# Fitting an antibody to a charged helix-and-loop site on a DUF6455 protein

Charged side chains and exposed backbone are awkward things to bind, because water already serves them well and a binder must replace whatever it displaces. That was the problem posed by this site on a DUF6455 domain-containing protein from Pseudooceanicola, where arginine-bearing helices flank a glycine-rich loop carrying acidic residues.

Target sequence: MRTLGDTNTHVFLLKRMARATGADLSPMEEAAWSAAVTRCRSCACPGLCEAKLETAERTGDGMSEAPGFCENRDLLRSLRP

Starting antibody Fv: VH: EVQLVQSGAEVKKPGASVKVSCKASGYTFTNFAIHWVRQAPGQGLEWMGRINAENGVTNYAQKFQGRVTMTRDTSISTAYMELSRLRSDDTAVYYCARSPGGYWGQGTLVTVSS VL: QSVLTQPPSVSEAPRQRVTISCSGSSSNIGGDDLHWYQQLPGKAPKLLIYYVSDRPAGVSDRFSGSKSGTSASLAISGLQSEDEADYYCAALDESLDVYVFGGGTKLTVL

Predicted starting complex, target first:
């Protein structure tokens, strides 16, 4: 069950986006996690984010980078190996 | 870094088949589909199909349905494209790409001539 | 024979701006899985724009993308001689779950 604004919902969206873009979240410390989840909770486009993730996961295509509307785009870019 | 390295150039006669390999490195192979795109001399890019690297499910362009087979071997992070019943208009450079096109192999020239 | 329609060629003077169009249908360009590739002579294609208007890291902001309905546009400002290349649009056709390409546009910088 996904409820927008819920912290767990946005942790899962961030993890899905990381997998889709090839970012490695393992080095993130608690403060970075808290900031990233806060940015995701304030996102104006959670429905569009979820739709793009669904397509990326269904086709197996993933994403070259996170979409431009994603407030964590720079973070995810910096965490690619 | 992400790299896709393809097998070398091939010369084939009409009616033969060709199998091109694409070895991936620098990322988790099963997380991203591999696409195959070809380009005949002096022509544009032509999408041939895609293989989901995790589960092996393929989607082919209608033009190639029945002649193309895409496979992968996850143990060596390698994708393959086999095109059968070759004819002269199959002469092209064949590219693999990690979708949606952010990383491309170097291309493999396949020449079909009698 | 290309599903997406692009002009075969465009040309413009250095430092000017050019646009390259890409026309399709609601099942392909109507979605947001639309991307642009640059192919320099003798090279593999390079991703230039993804998801209509987003730029990957390392791509100059002289390149921009947009769409309206079933027509997409790539704009290149401040044209330089190194921009001479072929440019392709490509999109996911969501009804067939396949990708479709434009026929390509050769850009000449005069």
């Amino acid at each position: 069950m996904r409820t927008l604004g819920d912290t767990n919902t946005h942790v899962f969206l961030l993890k899905r986006m990381a997998r889709a873009t090839g970012a490695d979240l393992s080095p993130m410390e608690e403060a970075a996690w808290s900031a990233a989840v806060t940015r995701c909770r304030s996102c104006a486009c959670p429905g569009l984010c979820e739709a793009k993730l669904e397509t990326a996961e269904r086709t197996g295509d993933g994403m070259s980078e996170a979409p431009g509307f994603c407030e964590n785009r720079d973070l995810l870019r910096s965490l690619r190996p | 870094e992400v790299q896709l390295v393809q097998s070398g150039a091939e010369v084939k006669k009409p009616g033969a088949s060709v199998k091109v390999s694409c070895k991936a490195s620098g990322y988790t192979f099963t997380n991203f589909a591999i696409h195959w795109v070809r380009q005949a001399p002096g022509q544009g890019l032509e999408w041939m199909g895609r293989i989901n690297a995790e589960n092996g499910v393929t989607n082919y362009a209608q033009k190639f349905q029945g002649r193309v087979t895409m496979t992968r071997d996850t143990s060596i992070s390698t994708a393959y494209m086999e095109l059968s019943r070759l004819r002269s208009d199959d002469t092209a450079v064949y590219y693999c790409a990690r979708s949606p096109g952010g990383y491309w192999g170097q291309g493999t020239l396949v020449t079909v001539s009698s | 024979q290309s599903v997406l329609t692009q002009p075969p060629s465009v040309s413009e003077a250095p430092r000017q701006r050019v646009t390259i169009s890409c026309s399709g249908s609601s099942s392909n360009i109507g979605g947001d899985d639309l991307h642009w590739y640059q192919q320099l002579p003798g090279k593999a294609p390079k991703l230039l724009i993804y998801y209509v208007s987003d730029r990957p890291a390392g791509v100059s902001d002289r390149f921009s993308g947009s769409k309206s309905g079933t027509s997409a546009s790539l704009a290149i400002s401040g044209l330089q001689s190194e921009d001479e290349a072929d440019y392709y649009c490509a999109a996911l056709d969501e009804s067939l779950d396949v990708y479709v390409f434009g026929g390509g546009t050769k850009l000449t910088v005069l």

All structures and binding effects here were computed, and none was measured. The prefixes H: and L: mark the binder's heavy and light chains, each numbered sequentially, and unprefixed residues belong to the target. Each candidate was compared with its parent, the best design up to that point.

## H:R50Y

H:Arg50, in CDR-H2, formed a salt bridge with Asp61 in the target's loop. With tyrosine in its place, the model reported greatly impaired binding. The candidate could not be placed reliably on the target, so its contacts were unknown, but a neutral ring presumably could not replace the charge pairing.

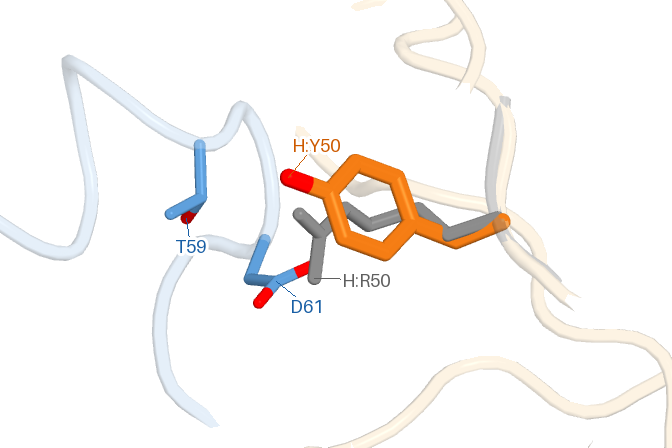
H:R50Y laid onto the parent's pose near Thr59 and Asp61, with the old side chain gray, the new one orange and target residues blue. The close-ups each come from a single predicted structure, whose polar contacts are dashed; the text counts only contacts that most of the models share.

## H:F32Y

H:Phe32, in CDR-H1, rested against Ala20, Thr21, Gly22 and Gly62. As a result of H:F32Y, predicted affinity decreased. The added hydroxyl let tyrosine hydrogen-bond to the backbone of Ala20, Thr21 and Gly22, and L:Tyr99 gained a bond to Asp61. However, the H:Arg50 salt bridge and the packing of H:Asn31 on Arg19 disappeared. Accommodating the hydroxyl may have shifted the heavy chain.

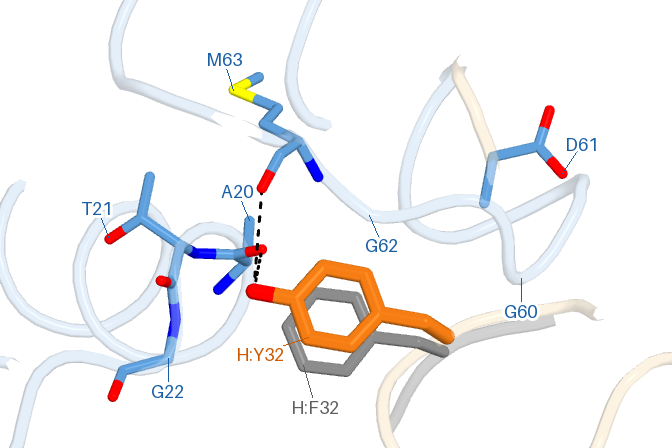
H:F32Y beside Ala20 to Gly22 and Gly60 to Met63.

## L:Y99Q

L:Tyr99, in CDR-L3, only grazed Asp61. When it became glutamine, computed binding stayed about where it was. Glutamine found no lasting contact, suggesting that tyrosine had contributed little. The H:Arg50 salt bridge was also absent from this model, a warning against reading too much into any single contact.

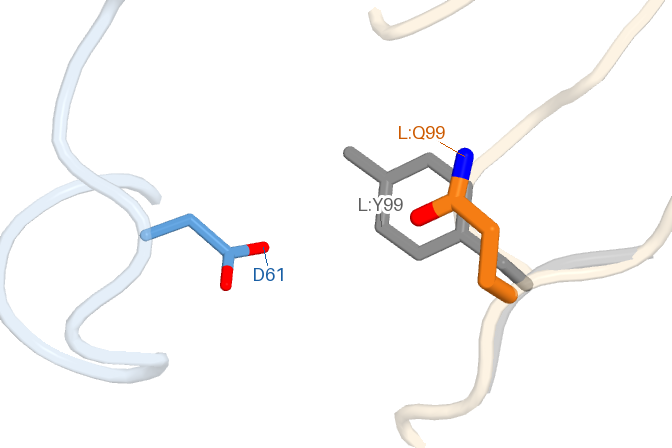
L:Y99Q near Asp61.

## L:L96V

L:Leu96, also in CDR-L3, had no consistent contact with the target. Shortening it to valine tightened the binder's predicted grip, and this candidate became the parent. Valine did not engage the target either, while H:Asn31 lost its packing on Arg19 and H:Ser99 its bond to the Asp61 backbone. The contacts did not explain the gain.

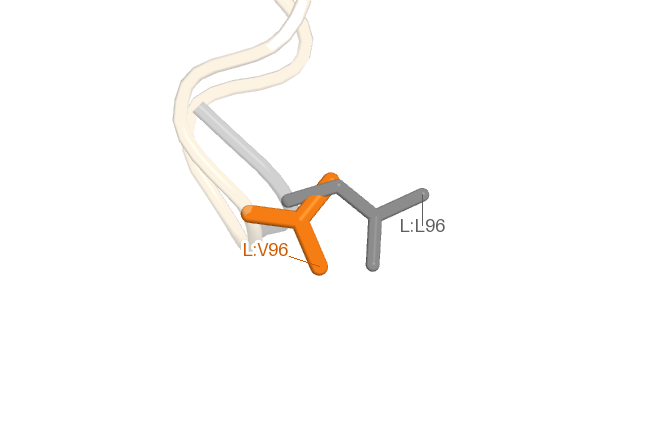
L:L96V, with no target residue close enough to draw.

## L:D54E

L:Asp54, in CDR-L2, hydrogen-bonded to the backbone of Gly68. Compared with the parent, glutamate here produced much looser modelled binding. It traded that bond for a salt bridge with Arg73, while L:Tyr50 lost its bond to the Ala66 backbone and L:Tyr51 its packing on Lys52 and Pro67. The extra methylene probably unseated the loop, which an attractive new ion pair could not offset.

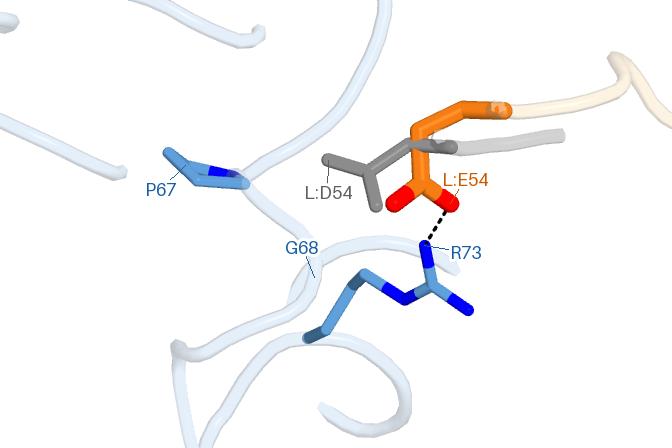
L:D54E with Pro67, Gly68 and Arg73.

## L:D54S

The same aspartate, with its bond to Gly68, was next changed to serine. The model indicated severely impaired binding and gave no trustworthy pose. Taken with the glutamate result, this suggested that the position needed a carboxylate held at aspartate's reach.

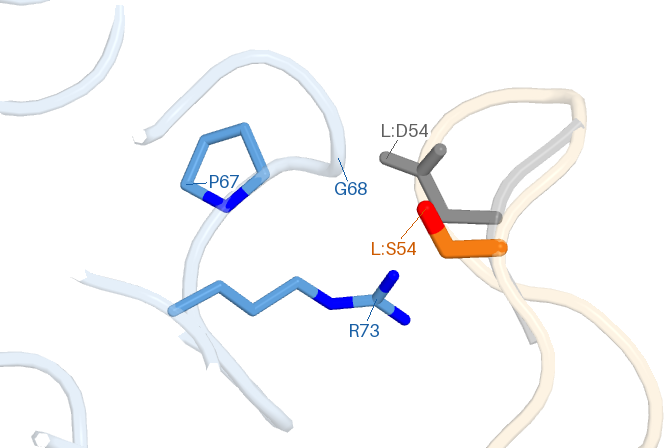
L:D54S laid onto the parent's pose near Pro67, Gly68 and Arg73.

## H:R50T

In the current parent, H:Arg50 lay against Thr59 as well as pairing with Asp61. With threonine substituted, predicted affinity fell sharply. The short, neutral side chain hardly reached Asp61, and apparently could supply neither arginine's charge nor its packing.

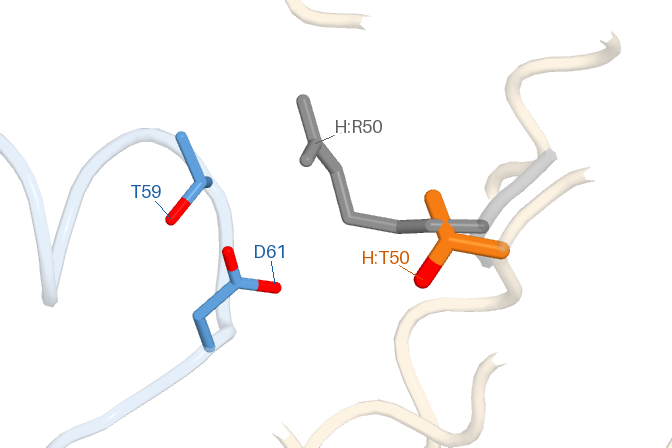
H:R50T with Thr59 and Asp61.

## L:Y99W

L:Tyr99, still at the fringe of Asp61, was enlarged to tryptophan. Computed binding went up, and the mutation was carried forward alongside L:L96V. Tryptophan hydrogen-bonded to Asp61, and nearby L:Asp97 gained packing on Thr59. The rigid indole probably presented its NH to the carboxylate more dependably than tyrosine or flexible glutamine had presented their donors.

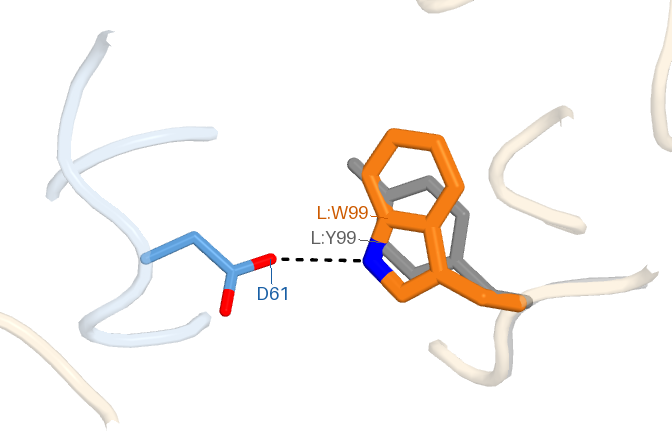
L:Y99W beside Asp61.

## H:S99I

H:Ser99, in CDR-H3, was again hydrogen-bonded to the Asp61 backbone in this parent. Replacing it with isoleucine strengthened the predicted grip, giving a new parent. Isoleucine gave up the bond and only brushed Asp61, while L:Tyr50 gained packing on Ser64. The benefit may have been indirect, with the branched, nonpolar side chain settling the short CDR-H3 and its neighbors.

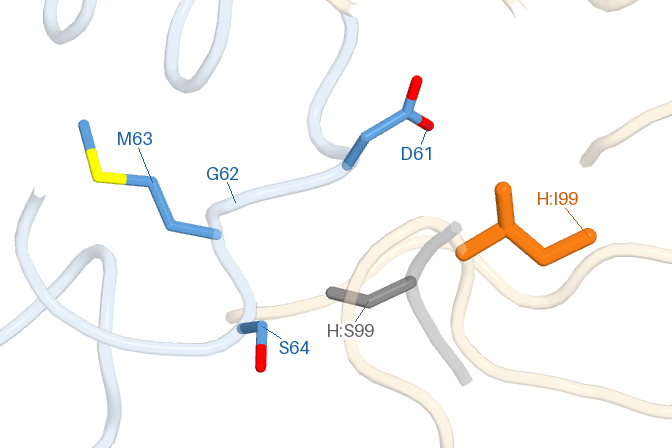
H:S99I alongside Asp61, Gly62, Met63 and Ser64.

## H:R50N

H:Arg50, still engaging Thr59 and Asp61, was changed to asparagine. Against the parent, this produced looser modelled binding. Asparagine made only marginal contact with Asp61, and L:Asp97 came off Thr59. Aromatic, hydroxyl and amide replacements had all fallen short, consistent with a need for a long, positively charged side chain.

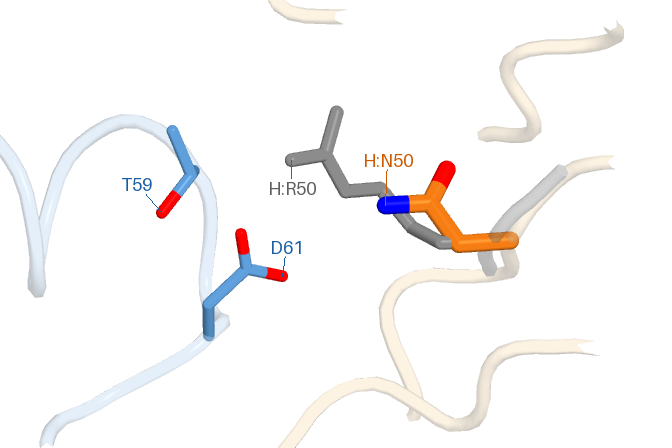
H:R50N with Thr59 and Asp61.

## H:N31E

H:Asn31, in CDR-H1, hydrogen-bonded to Arg19 and lay against it. With glutamate there, the model showed essentially unaltered binding, so the parent stood. Glutamate kept the packing and formed a salt bridge. Arg19 already had an acidic partner in H:Glu54, so another perhaps gained no more than it cost in lost hydration.

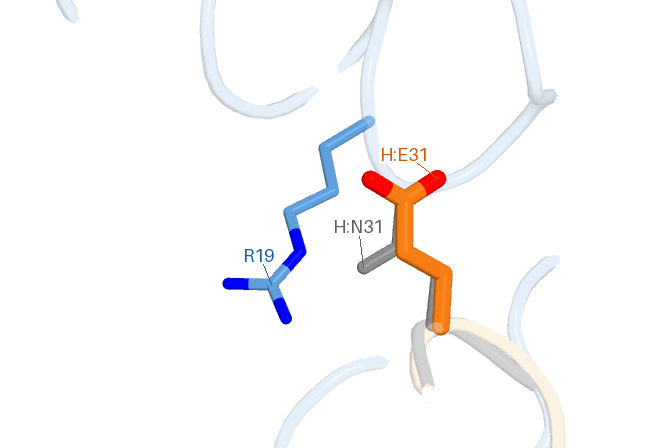
H:N31E beside Arg19.

## L:D97E

L:Asp97, in CDR-L3, paired with Arg58 and packed against Thr59. On lengthening it to glutamate, predicted affinity decreased. The salt bridge survived but the Thr59 contact did not, suggesting that the shorter acid was better sized to do both jobs.

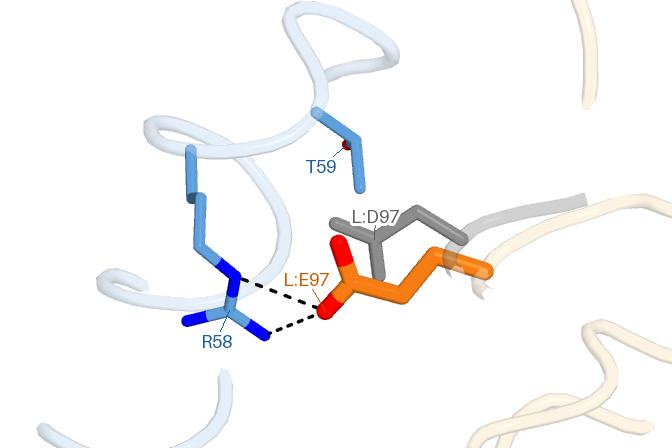
L:D97E with Arg58 and Thr59.

## H:I99D

H:Ile99, in light contact with Asp61, was replaced by aspartate. Computed binding went down. Aspartate packed against Met63 and Ser64, but L:Tyr50 lost its own contact with Ser64. A carboxylate so near Asp61 was probably repelled and costly to bury, problems that neither serine nor isoleucine faced.

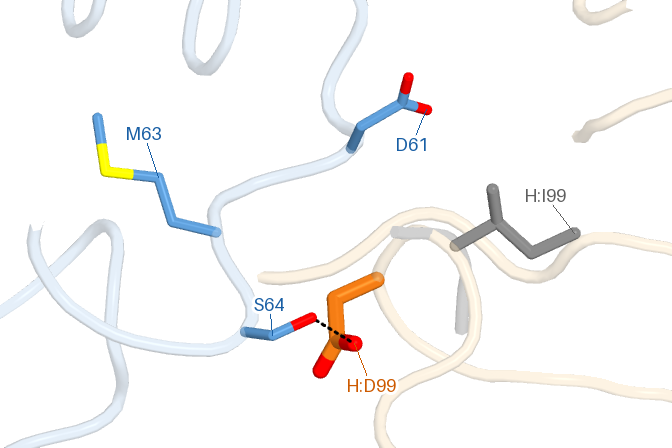
H:I99D with Asp61, Met63 and Ser64.

## H:G101P

H:Gly101, in CDR-H3, skimmed Met63 and Ser64. Changing it to proline greatly loosened the predicted grip. The new residue just reached Ser64, neighboring H:Pro100 now pressed on Asp61, and L:Tyr50 lost its packing on Ala66. Consecutive prolines likely reshaped a loop that had relied on glycine's backbone freedom.

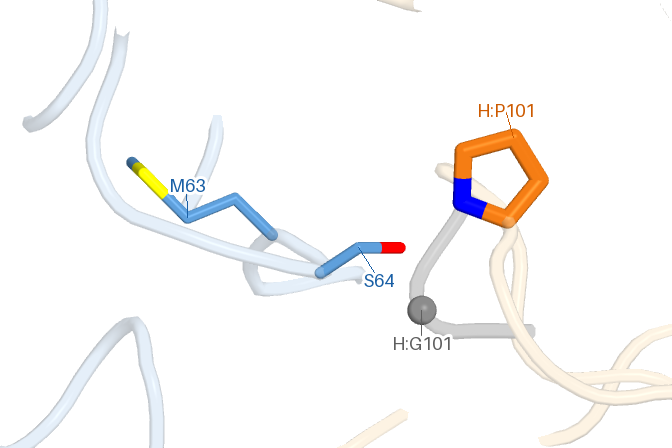
H:G101P near Met63 and Ser64.

## H:N52K

H:Asn52, in CDR-H2, sat at the edge of Thr59 and Gly60. Lysine in its place produced roughly equivalent modelled binding and was not kept. It bonded to the Arg58 backbone and packed against Thr59, but H:Arg50 lost its contact with that threonine. The gain and loss may simply have cancelled.

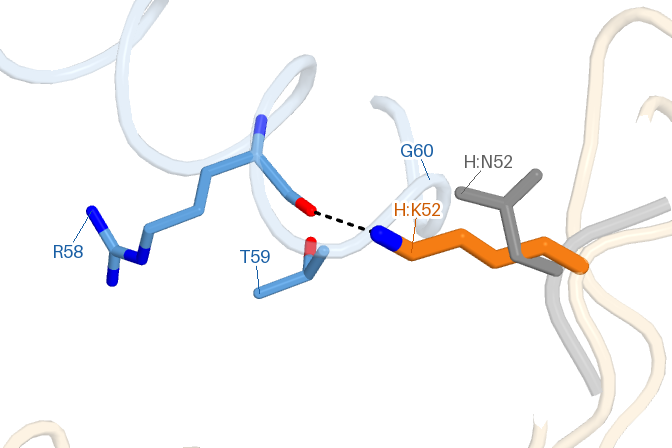
H:N52K with Arg58, Thr59 and Gly60.

## H:E54D

H:Glu54, in CDR-H2, formed a salt bridge with Arg19. With the shorter aspartate, the model returned much the same binding, and the parent was retained. The bridge persisted, perhaps because the flexible arginine could adjust to either acid.

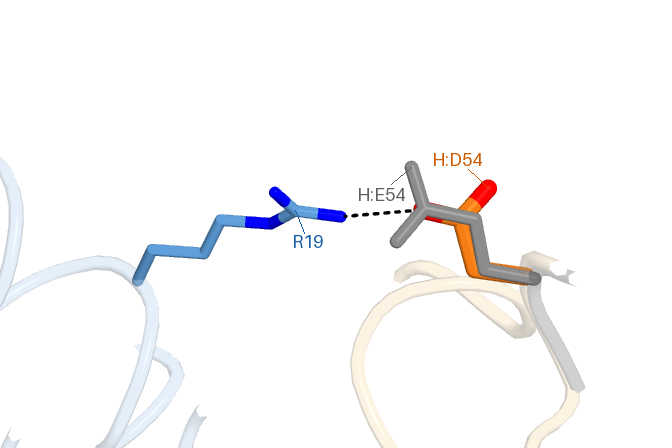
H:E54D beside Arg19.

## H:F32Y in the updated parent

H:Phe32, now resting on Ala20, Gly22 and Gly62, was again changed to tyrosine. Predicted affinity decreased. Tyrosine bonded to the backbone of Ala20 and Gly22 but kept its packing only on Gly62, while H:Asn31 lost packing on Arg19 and L:Tyr50 on Ser64. In both backgrounds, the hydroxyl's bonds seemed to come at the expense of the surrounding fit.

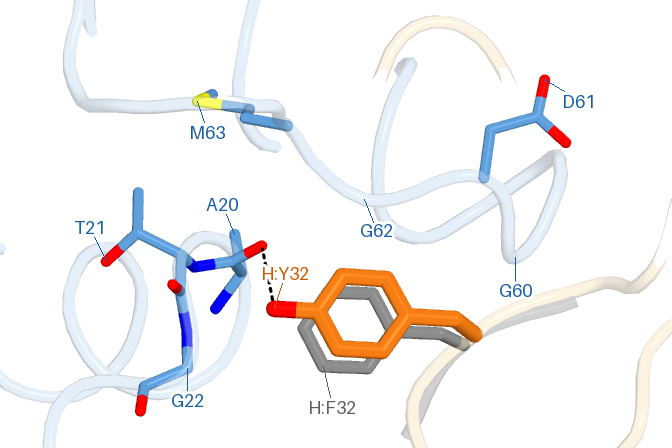
H:F32Y in the updated parent, beside Ala20 to Gly22 and Gly60 to Met63.

## The resulting design

The best design combined L:L96V, L:Y99W and H:S99I, and was predicted to bind far better than the starting antibody. Its confidently modelled interface also included a salt bridge between L:Asp32 and Lys52, which the starting model lacked.

Final sequence: VH: EVQLVQSGAEVKKPGASVKVSCKASGYTFTNFAIHWVRQAPGQGLEWMGRINAENGVTNYAQKFQGRVTMTRDTSISTAYMELSRLRSDDTAVYYCARIPGGYWGQGTLVTVSS VL: QSVLTQPPSVSEAPRQRVTISCSGSSSNIGGDDLHWYQQLPGKAPKLLIYYVSDRPAGVSDRFSGSKSGTSASLAISGLQSEDEADYYCAALDESVDVWVFGGGTKLTVL

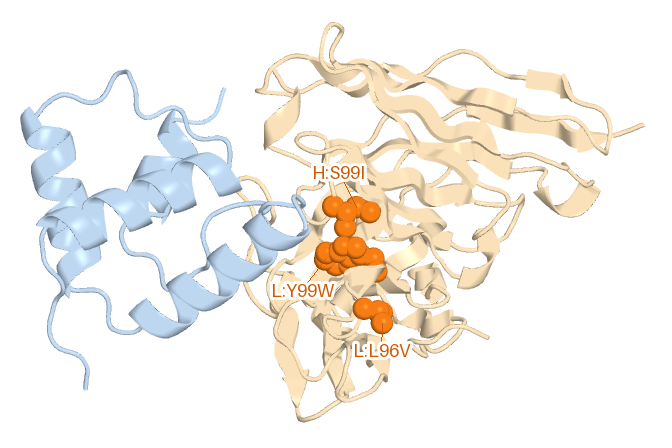
The final complex, with the target pale blue, the binder pale orange and side chains that differ from the start as orange spheres.

## What this target wants from a binder

The predictions favored surrounding Asp61 with a positive charge and hydrogen-bond donors: arginine at H:50, tryptophan at L:99 and the untested histidine at H:35. In the adjacent CDR-H3, they preferred nonpolar isoleucine at H:99 and glycine at H:101. Phenylalanine at H:32 suited the small residues Ala20, Gly22 and Gly62.

On the light chain, the models favored aspartate at both L:54, against the Gly68 backbone, and L:97, against Arg58 and Thr59. Valine was preferred to leucine at L:96, for no visible reason. L:Tyr50 and L:Tyr51 covered the stretch from Met63 to Pro67. They were never mutated, but several of the poorer candidates disturbed their contacts.

The partners of Arg19 were more forgiving, with asparagine or glutamate tolerated at H:31 and either acid at H:54. The predictions argued against neutral replacements for H:Arg50, longer acids at L:54 or L:97, serine at L:54, an acid at H:99, proline at H:101 and tyrosine at H:32. A new hydrogen bond or salt bridge was no guarantee of a predicted gain, particularly when neighboring contacts were lost in making it.